Mutating a nanobody against SecB

A histidine on one strand of the preprotein translocase subunit SecB, from the Terrabacteria group, sits where the starting nanobody's framework, CDR1 and CDR3 meet. Beside that strand lies a largely hydrophobic surface formed by helices and a loop.

The SecB target: MDKSKQPGIRFDGIILAEENFWRDYSIPKDSKIDLHFSAENHIEGKKATVEVTSYLRLIYEEKEVLKLESKFVGFFSEIEGQENMNIEDYIKNNSVALIFPYIREHIHMITAKSGIKPIMLPPINLRAMLNTEKDKPVVK

The starting nanobody: QLQLVESGGGLVQAGGSMRLSCAASRNIVLMFMGWHRQAPGKQRELVAKILEDLTEYADSVKGRFTISRDNTKNTVYLQMNSLKVEDTAVYYCAAWVFYFDIRYWGQGTQVTVSS

Predicted complex (target, then binder):
């Protein structure tokens, strides 16, 4: 990537900070996937941490039969001598997209290793996801 | 788990305005949030959706409705202007992940537009 086009913020690293996984020995094929993500940002001066937690469950007849909750923490800092954008604006607009590939790979790997049909989230392309996502009506 | 609660519905005269709110129990990311509506005898239809700062609207509401998000309150809003009688419906907040068809739904709020 051309350094002259960088935002003046460095992605210093990422860790898997917390994980809670279990599954039933029998997981019905028609189990439903219940998935969501949350984030918390912590900014102190020229440094930030971003915590993104994935919450994955498989549900069969209202019973949880698999759980995978994973917290990833990304670390960011302003690059000395570069003037582009402040770290708060950068984190707001970019950090989750930088952390997501790690979450995507982790969910795929763990579900594959656990012996179910692996769950592979699509790559992030927010505009394409918005334009091509289908919305199905609920009839009643 | 993740809960969605709508508020702000009610009765309004045609040509009027109303704002709906949907509060999420967590600061959710990487998910669509949106509003669907269901008029009597009709199927539930998507009205507006938002992913991060990107928005999309049903043709019938473009230019009149605006969806927005306030992450400090974990809340999504639907500003409805120039309301028409055909906008009368139960409005449902929803959240969902792209690729998977599972949606979290609120319980709905009635919007009634009188002539």
């Amino acid at each position: 990537m051309d350094k002259s086009k960088q935002p003046g913020i460095r992605f210093d690293g990422i860790i898997l900070a917390e994980e809670n996984f279990w599954r039933d020995y029998s997981i019905p094929k028609d189990s439903k996937i219940d998935l969501h993500f949350s984030a918390e940002n912590h900014i102190e001066g020229k440094k930030a941490t971003v915590e993104v937690t994935s919450y994955l469950r498989l549900i069969y007849e209202e019973k949880e039969v698999l759980k995978l909750e994973s917290k990833f923490v990304g670390f960011f800092s302003e690059i000395e001598g570069q003037e582009n954008m402040n770290i708060e604006d950068y984190i707001k607009n970019n950090s989750v997209a930088l952390i997501f590939p790690y979450i995507r790979e982790h969910i795929h790997m763990i579900t594959a290793k656990s012996g179910i049909k692996p769950i592979m989230l699509p790559p992030i392309n927010l505009r394409a996801m918005l334009n091509t996502e289908k919305d199905k009506p609920v009839v009643k | 788990q993740l809960q969605l609660v709508e508020s702000g519905g009610g009765l309004v005269q045609a040509g009027g305005s109303m704002r709906l709110s949907c509060a999420a129990s967590r600061n959710i990311v990487l998910m669509f949030m949106g509003w669907h509506r269901q008029a009597p005898g009709k199927q539930r239809e998507l009205v507006a959706k938002i992913l991060e700062d990107l928005t999309e609207y049903a043709d019938s509401v473009k230019g009149r409705f605006t969806i927005s998000r306030d992450n400090t309150k974990n809340t999504v809003y639907l500003q409805m202007n120039s309301l028409k009688v055909e906008d009368t419906a139960v409005y449902y907040c929803a959240a969902w992940v792209f690729y998977f068809d599972i949606r979290y739904w609120g319980q709905g709020t009635q919007v009634t537009v009188s002539s």

All structures and outcomes here are computed, not measured, with each effect judged by comparing predicted interfaces. Numbering runs sequentially along each chain, not by an antibody scheme. Every mutation is in the binder, and each mutant is built from and compared with the incumbent, the best design so far.

1. Q: Binder F100, in CDR3, rests against target I33, L35 and L121. If F100S goes in, is the complex more or less stable? A: More stable, by prediction, and this mutant becomes the incumbent. Serine still touches target L35 and hydrogen-bonds to the backbone of I33 and L35, while binder D101 gains backbone pairing with target I33. A small polar residue probably lets the loop settle along the strand.

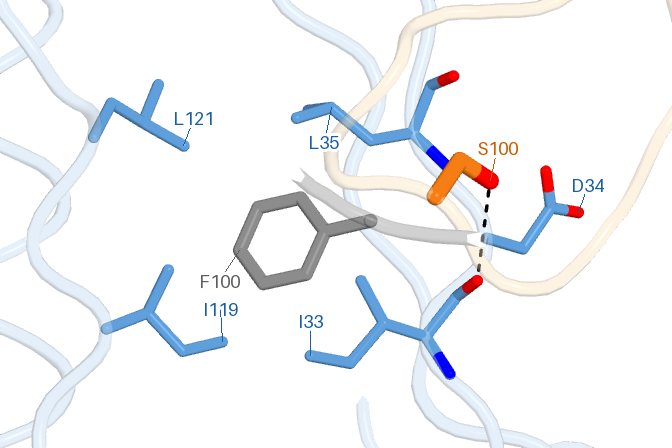
F100S beside target I33, L35 and L121, with the old side chain gray, the new one orange and target residues blue. Dashes in these pictures mark polar contacts in a single prediction; some don't hold up in repeat predictions, and the text doesn't count them.

2. Q: Binder E56, in CDR2, forms a salt bridge with target K134. Does E56Q strengthen or weaken the complex? A: It is predicted to do neither, so the incumbent stays. Glutamine leans on target L130 and hydrogen-bonds to N131, which may compensate for the lost charge pair.

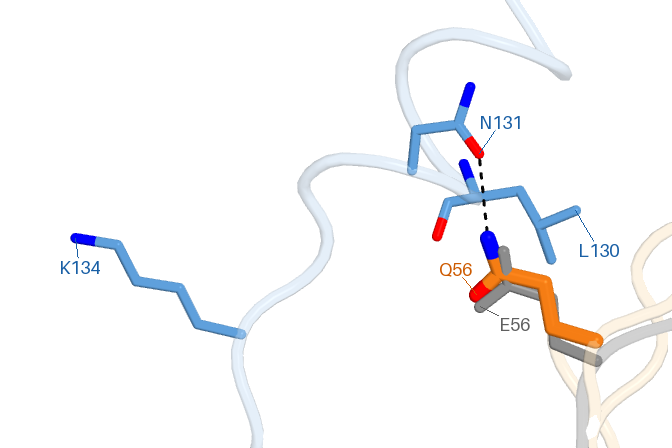
E56Q with target L130, N131 and K134.

3. Q: Binder V29, in CDR1, pairs backbones with target F37 and nestles among F37, S38, A39 and V96. Is V29Y worse at binding than the incumbent? A: Yes, it is predicted to be worse. Tyrosine keeps those contacts and also reaches target V52, so the contacts alone do not explain the decline. The ring may crowd a space better sized for valine.

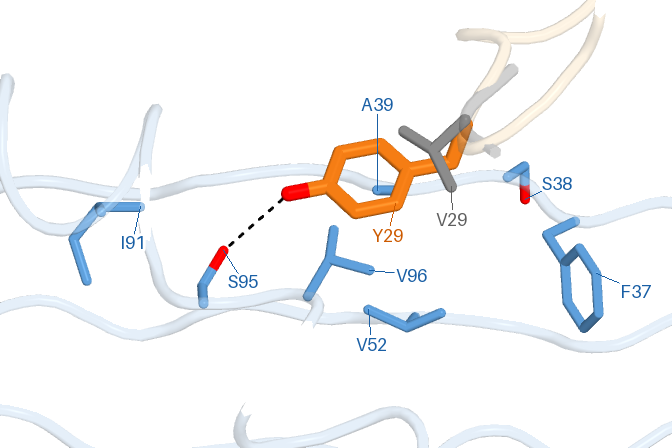
V29Y among target F37, S38, A39, V52 and V96.

4. Q: Binder Y104, in CDR3, hydrogen-bonds to target D34 and H36 and lies against the histidine. Does Y104I bind less or more avidly than the incumbent? A: Far less avidly, as modelled. Isoleucine only grazes target H36, and binder R26 loses its own hydrogen bond to that residue. Tyrosine's flat ring and hydroxyl seem to suit this polar patch in a way a branched hydrocarbon cannot.

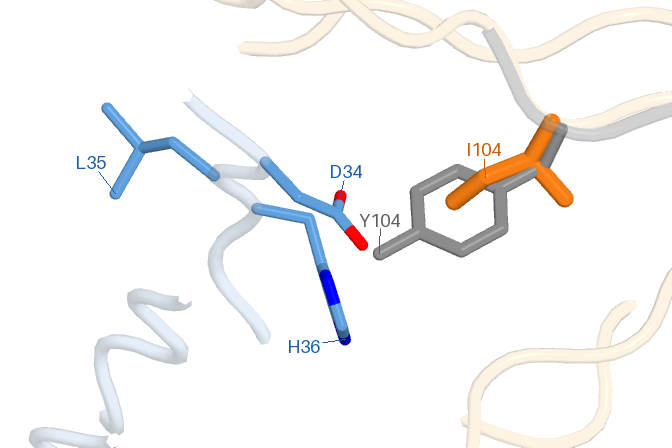
Y104I next to target D34, L35 and H36.

5. Q: Binder E52, in CDR2, touches target L126, while binder Y104 bonds to target D34 and H36. Is E52M+Y104A going to bind worse? A: Yes, far worse in the prediction, which yields no reliable placement of the binder. Neither mutation is isolated, though losing the tyrosine is a plausible cause given mutant 4.

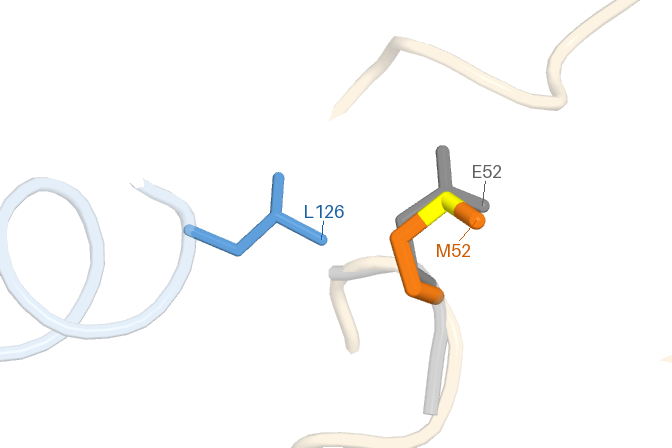
E52M near target L126, with the mutant laid onto the earlier design's pose.

6. Q: Binder L30, in CDR1, sits against target V96, F100 and I124. I need a binder at least as good as the incumbent, so does L30T clear that bar? A: No, it is expected to fall short. Threonine merely brushes those residues and target F37. It is probably too short and too polar to fill this hydrophobic hollow.

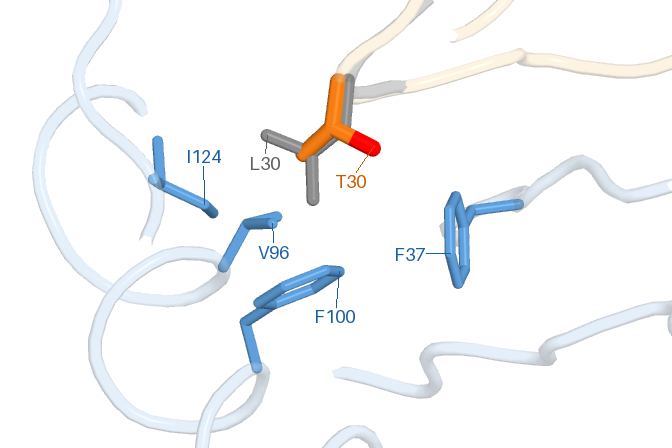
L30T among target F37, V96, F100 and I124.

7. Q: Binder F98, in CDR3, lies on target P122. With F98S, is the complex more or less stable? A: Much less stable, as computed. The binding pose is too uncertain to read new contacts from. Aromatic rings often stack well on proline, and serine presumably cannot replace that surface.

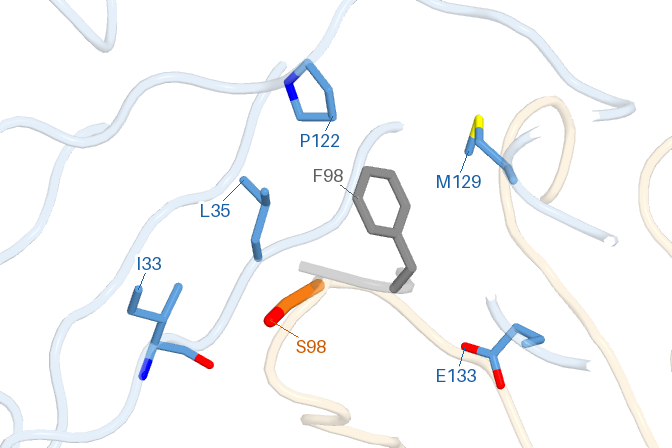
F98S near target L35, P122 and M129, with the mutant laid onto the earlier design's pose.

8. Q: Binder D101, in CDR3, touches target K32 and I33 and hydrogen-bonds to the I33 backbone. Does D101S strengthen or weaken the complex? A: It weakens the modelled complex. Serine keeps the hydrogen bonds and the contact with target K32, but no longer packs against I33. That loss, or the removal of a negative charge near the lysine, may account for the decline.

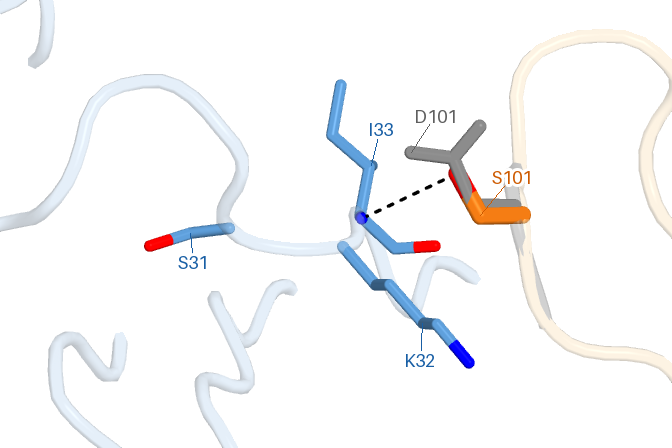
D101S beside target S31, K32 and I33.

9. Q: Binder I28, in CDR1, skims target F37 and S38, while binder D101 holds target K32 and I33. Is I28V+D101L worse at binding than the incumbent? A: Yes, it is predicted to be far worse. Valine skims the same residues, but leucine finds no lasting contact, and binder S100 and I102 lose hydrogen bonds to the strand's backbone. The damage clusters around position 101, which suggests the leucine is responsible, although this pair cannot establish it.

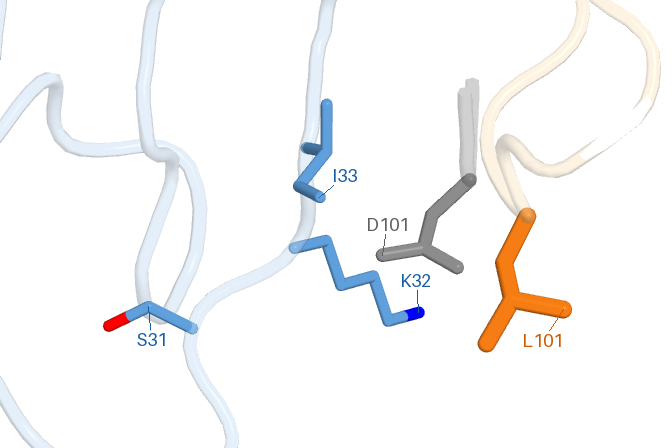
D101L, from the double mutant, beside target S31, K32 and I33.

10. Q: Binder W96, in CDR3, hydrogen-bonds to target E133. Is W96Y going to bind worse? A: Yes, much worse by prediction. Tyrosine instead touches and hydrogen-bonds to target D135. Trading one bond for another does not explain so large a drop; perhaps the broader tryptophan ring helps hold CDR3 in shape.

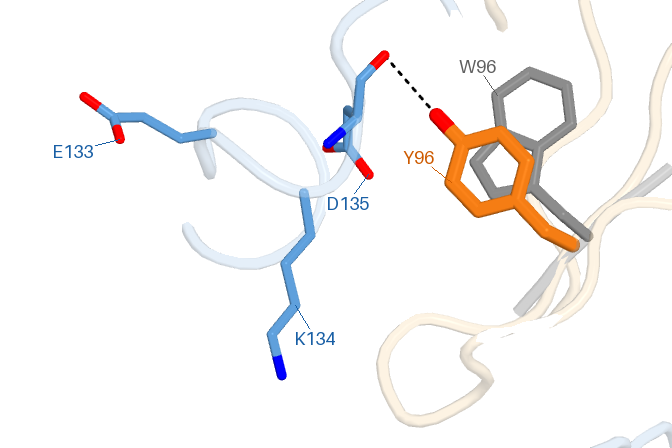
W96Y with target E133, K134 and D135.

11. Q: Binder D101 lies against target K32 and pairs backbones with I33. Is D101L alone going to bind worse? A: Yes, the computed result is far worse, and no dependable pose emerges. Leucine is therefore enough to cause a large drop without I28V. Since serine costs less, this position appears to prefer a short polar side chain.

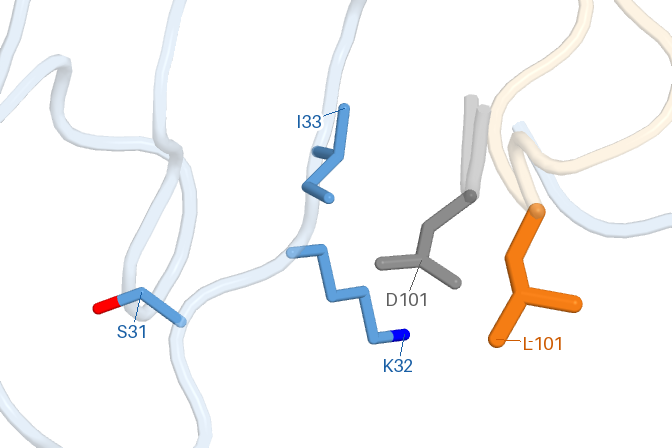
D101L alone, with target S31, K32 and I33.

12. Q: Binder V97, in CDR3, presses on target L35 and F37. Does V97S clear the bar set by the incumbent? A: Yes, it is predicted to surpass it, and V97S joins F100S in the new incumbent. Serine hardly reaches target L35, but binder R26 gains contact with target H36, binder K49 meets target D135, and the backbone of binder F98 bonds to target K134. The bond from binder W96 to target E133 disappears, so it seems dispensable. The smaller residue may let the loop reseat.

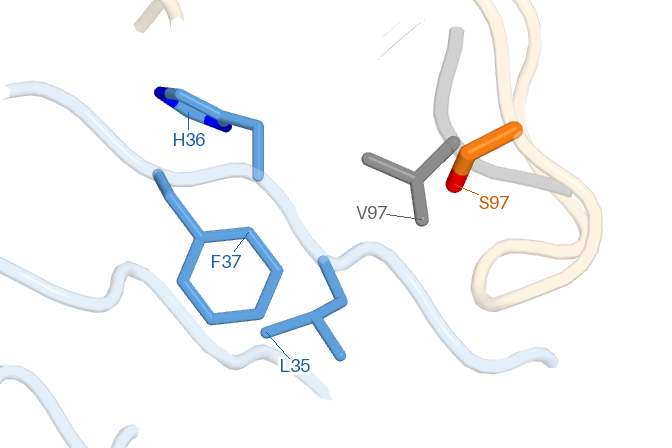
V97S beside target L35, H36 and F37.

13. Q: In CDR1, binder M31 touches target H36, and binder F32 touches target M129 and L130. If M31V+F32V goes in, is the complex more or less stable? A: More stable, as modelled, and both mutations pass into the incumbent. Binder V31 has no persistent contact, while V32 keeps target L130. Elsewhere, binder L51 gains target L130, binder E56 forms a salt bridge with target R127, and binder F98 reaches target A128. Less bulk may let this helix fit more snugly, but neither mutation can be credited alone.

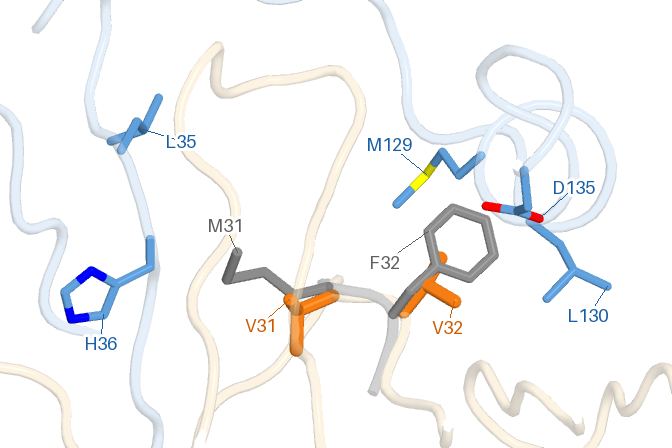
M31V+F32V with target H36, M129 and L130.

14. Q: Binder Y99, in CDR3, now sits among target L35, F37, F100, L121, P122 and M129 and hydrogen-bonds to the P122 backbone. Binder D101 still holds target K32 and I33. Does Y99N+D101M strengthen or weaken the complex? A: It greatly weakens the predicted complex. Asparagine retains only target P122, methionine makes no stable contact, and the salt bridge to target R127 is lost. An emptied pocket and another greasy residue at position 101 could both contribute.

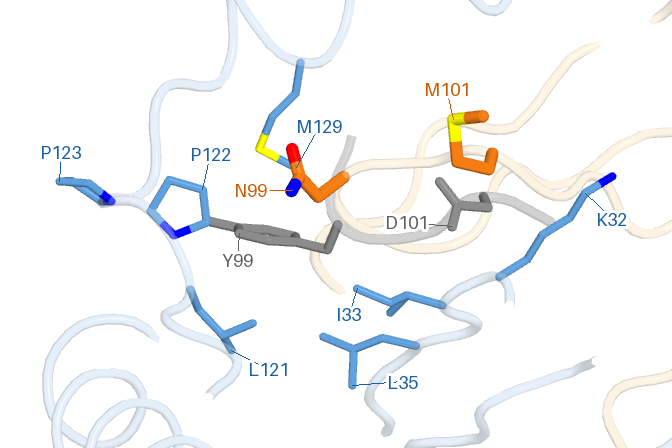
Y99N+D101M with target K32, I33, L35, L121, P122 and M129.

15. Q: Binder E56 pairs with target R127 and touches L130, while binder Y99 fills its hydrophobic pocket and bonds to target P122. Is E56A+Y99F worse at binding than the incumbent? A: Yes, it is expected to be far worse. Alanine loses the salt bridge and scarcely meets target L130. Phenylalanine shifts toward target I33 and I119, keeping L35, L121 and P122 but not the hydrogen bond. The tyrosine hydroxyl may fix the ring's position, though its loss cannot be separated from that of the charge.

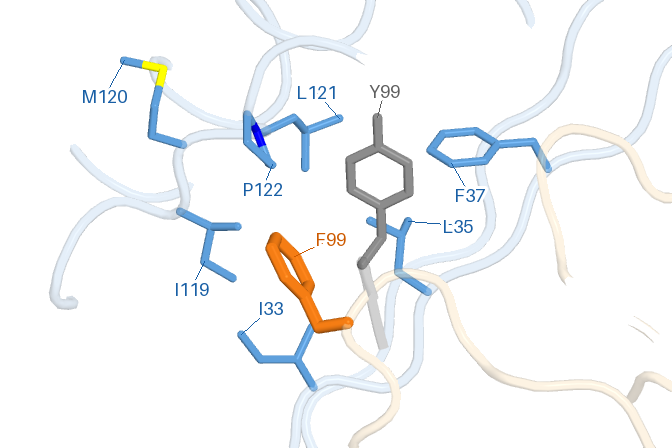
Y99F among target I33, L35, I119, L121 and P122.

The best design overall is mutant 13, which carries M31V+F32V+V97S+F100S. It is predicted to bind far better than the start, and its interface is modelled with confidence.

Its sequence: QLQLVESGGGLVQAGGSMRLSCAASRNIVLVVMGWHRQAPGKQRELVAKILEDLTEYADSVKGRFTISRDNTKNTVYLQMNSLKVEDTAVYYCAAWSFYSDIRYWGQGTQVTVSS

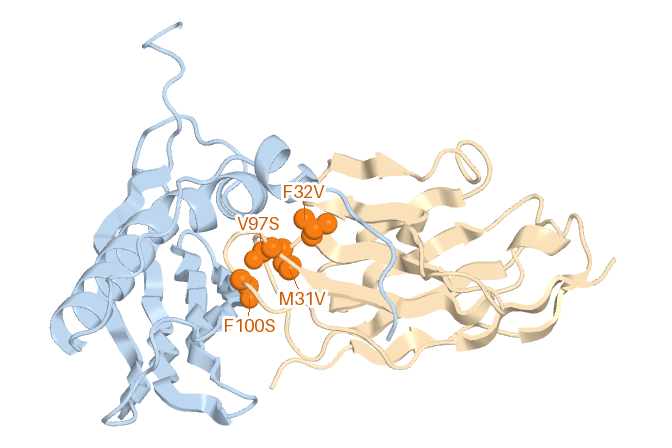
The whole final complex, with the target pale blue, the binder pale orange and side chains that differ from the start as orange spheres.

The predictions favor a binder that follows SecB's strand with hydrogen bonds: binder N27 and V29 pair with target A39 and F37, while binder S100 and D101 secure the I33 to L35 stretch. Serine suits binder position 100, aspartate suits 101, and tyrosine at 104 serves target D34 and H36. On the neighboring hydrophobic surface, they favor leucine at binder position 30, an aromatic ring at 98 and, on evidence from double mutants only, tyrosine at 99. Tryptophan is preferred to tyrosine at 96, despite having no direct contact in the final model.

Around these anchors, the predictions favor smaller binder residues, with serine at 97 and valines together at 31 and 32. They argue against a bulky ring at 29, a short polar residue at 30, a greasy side chain at 101, and removing the rings at 98 or 104.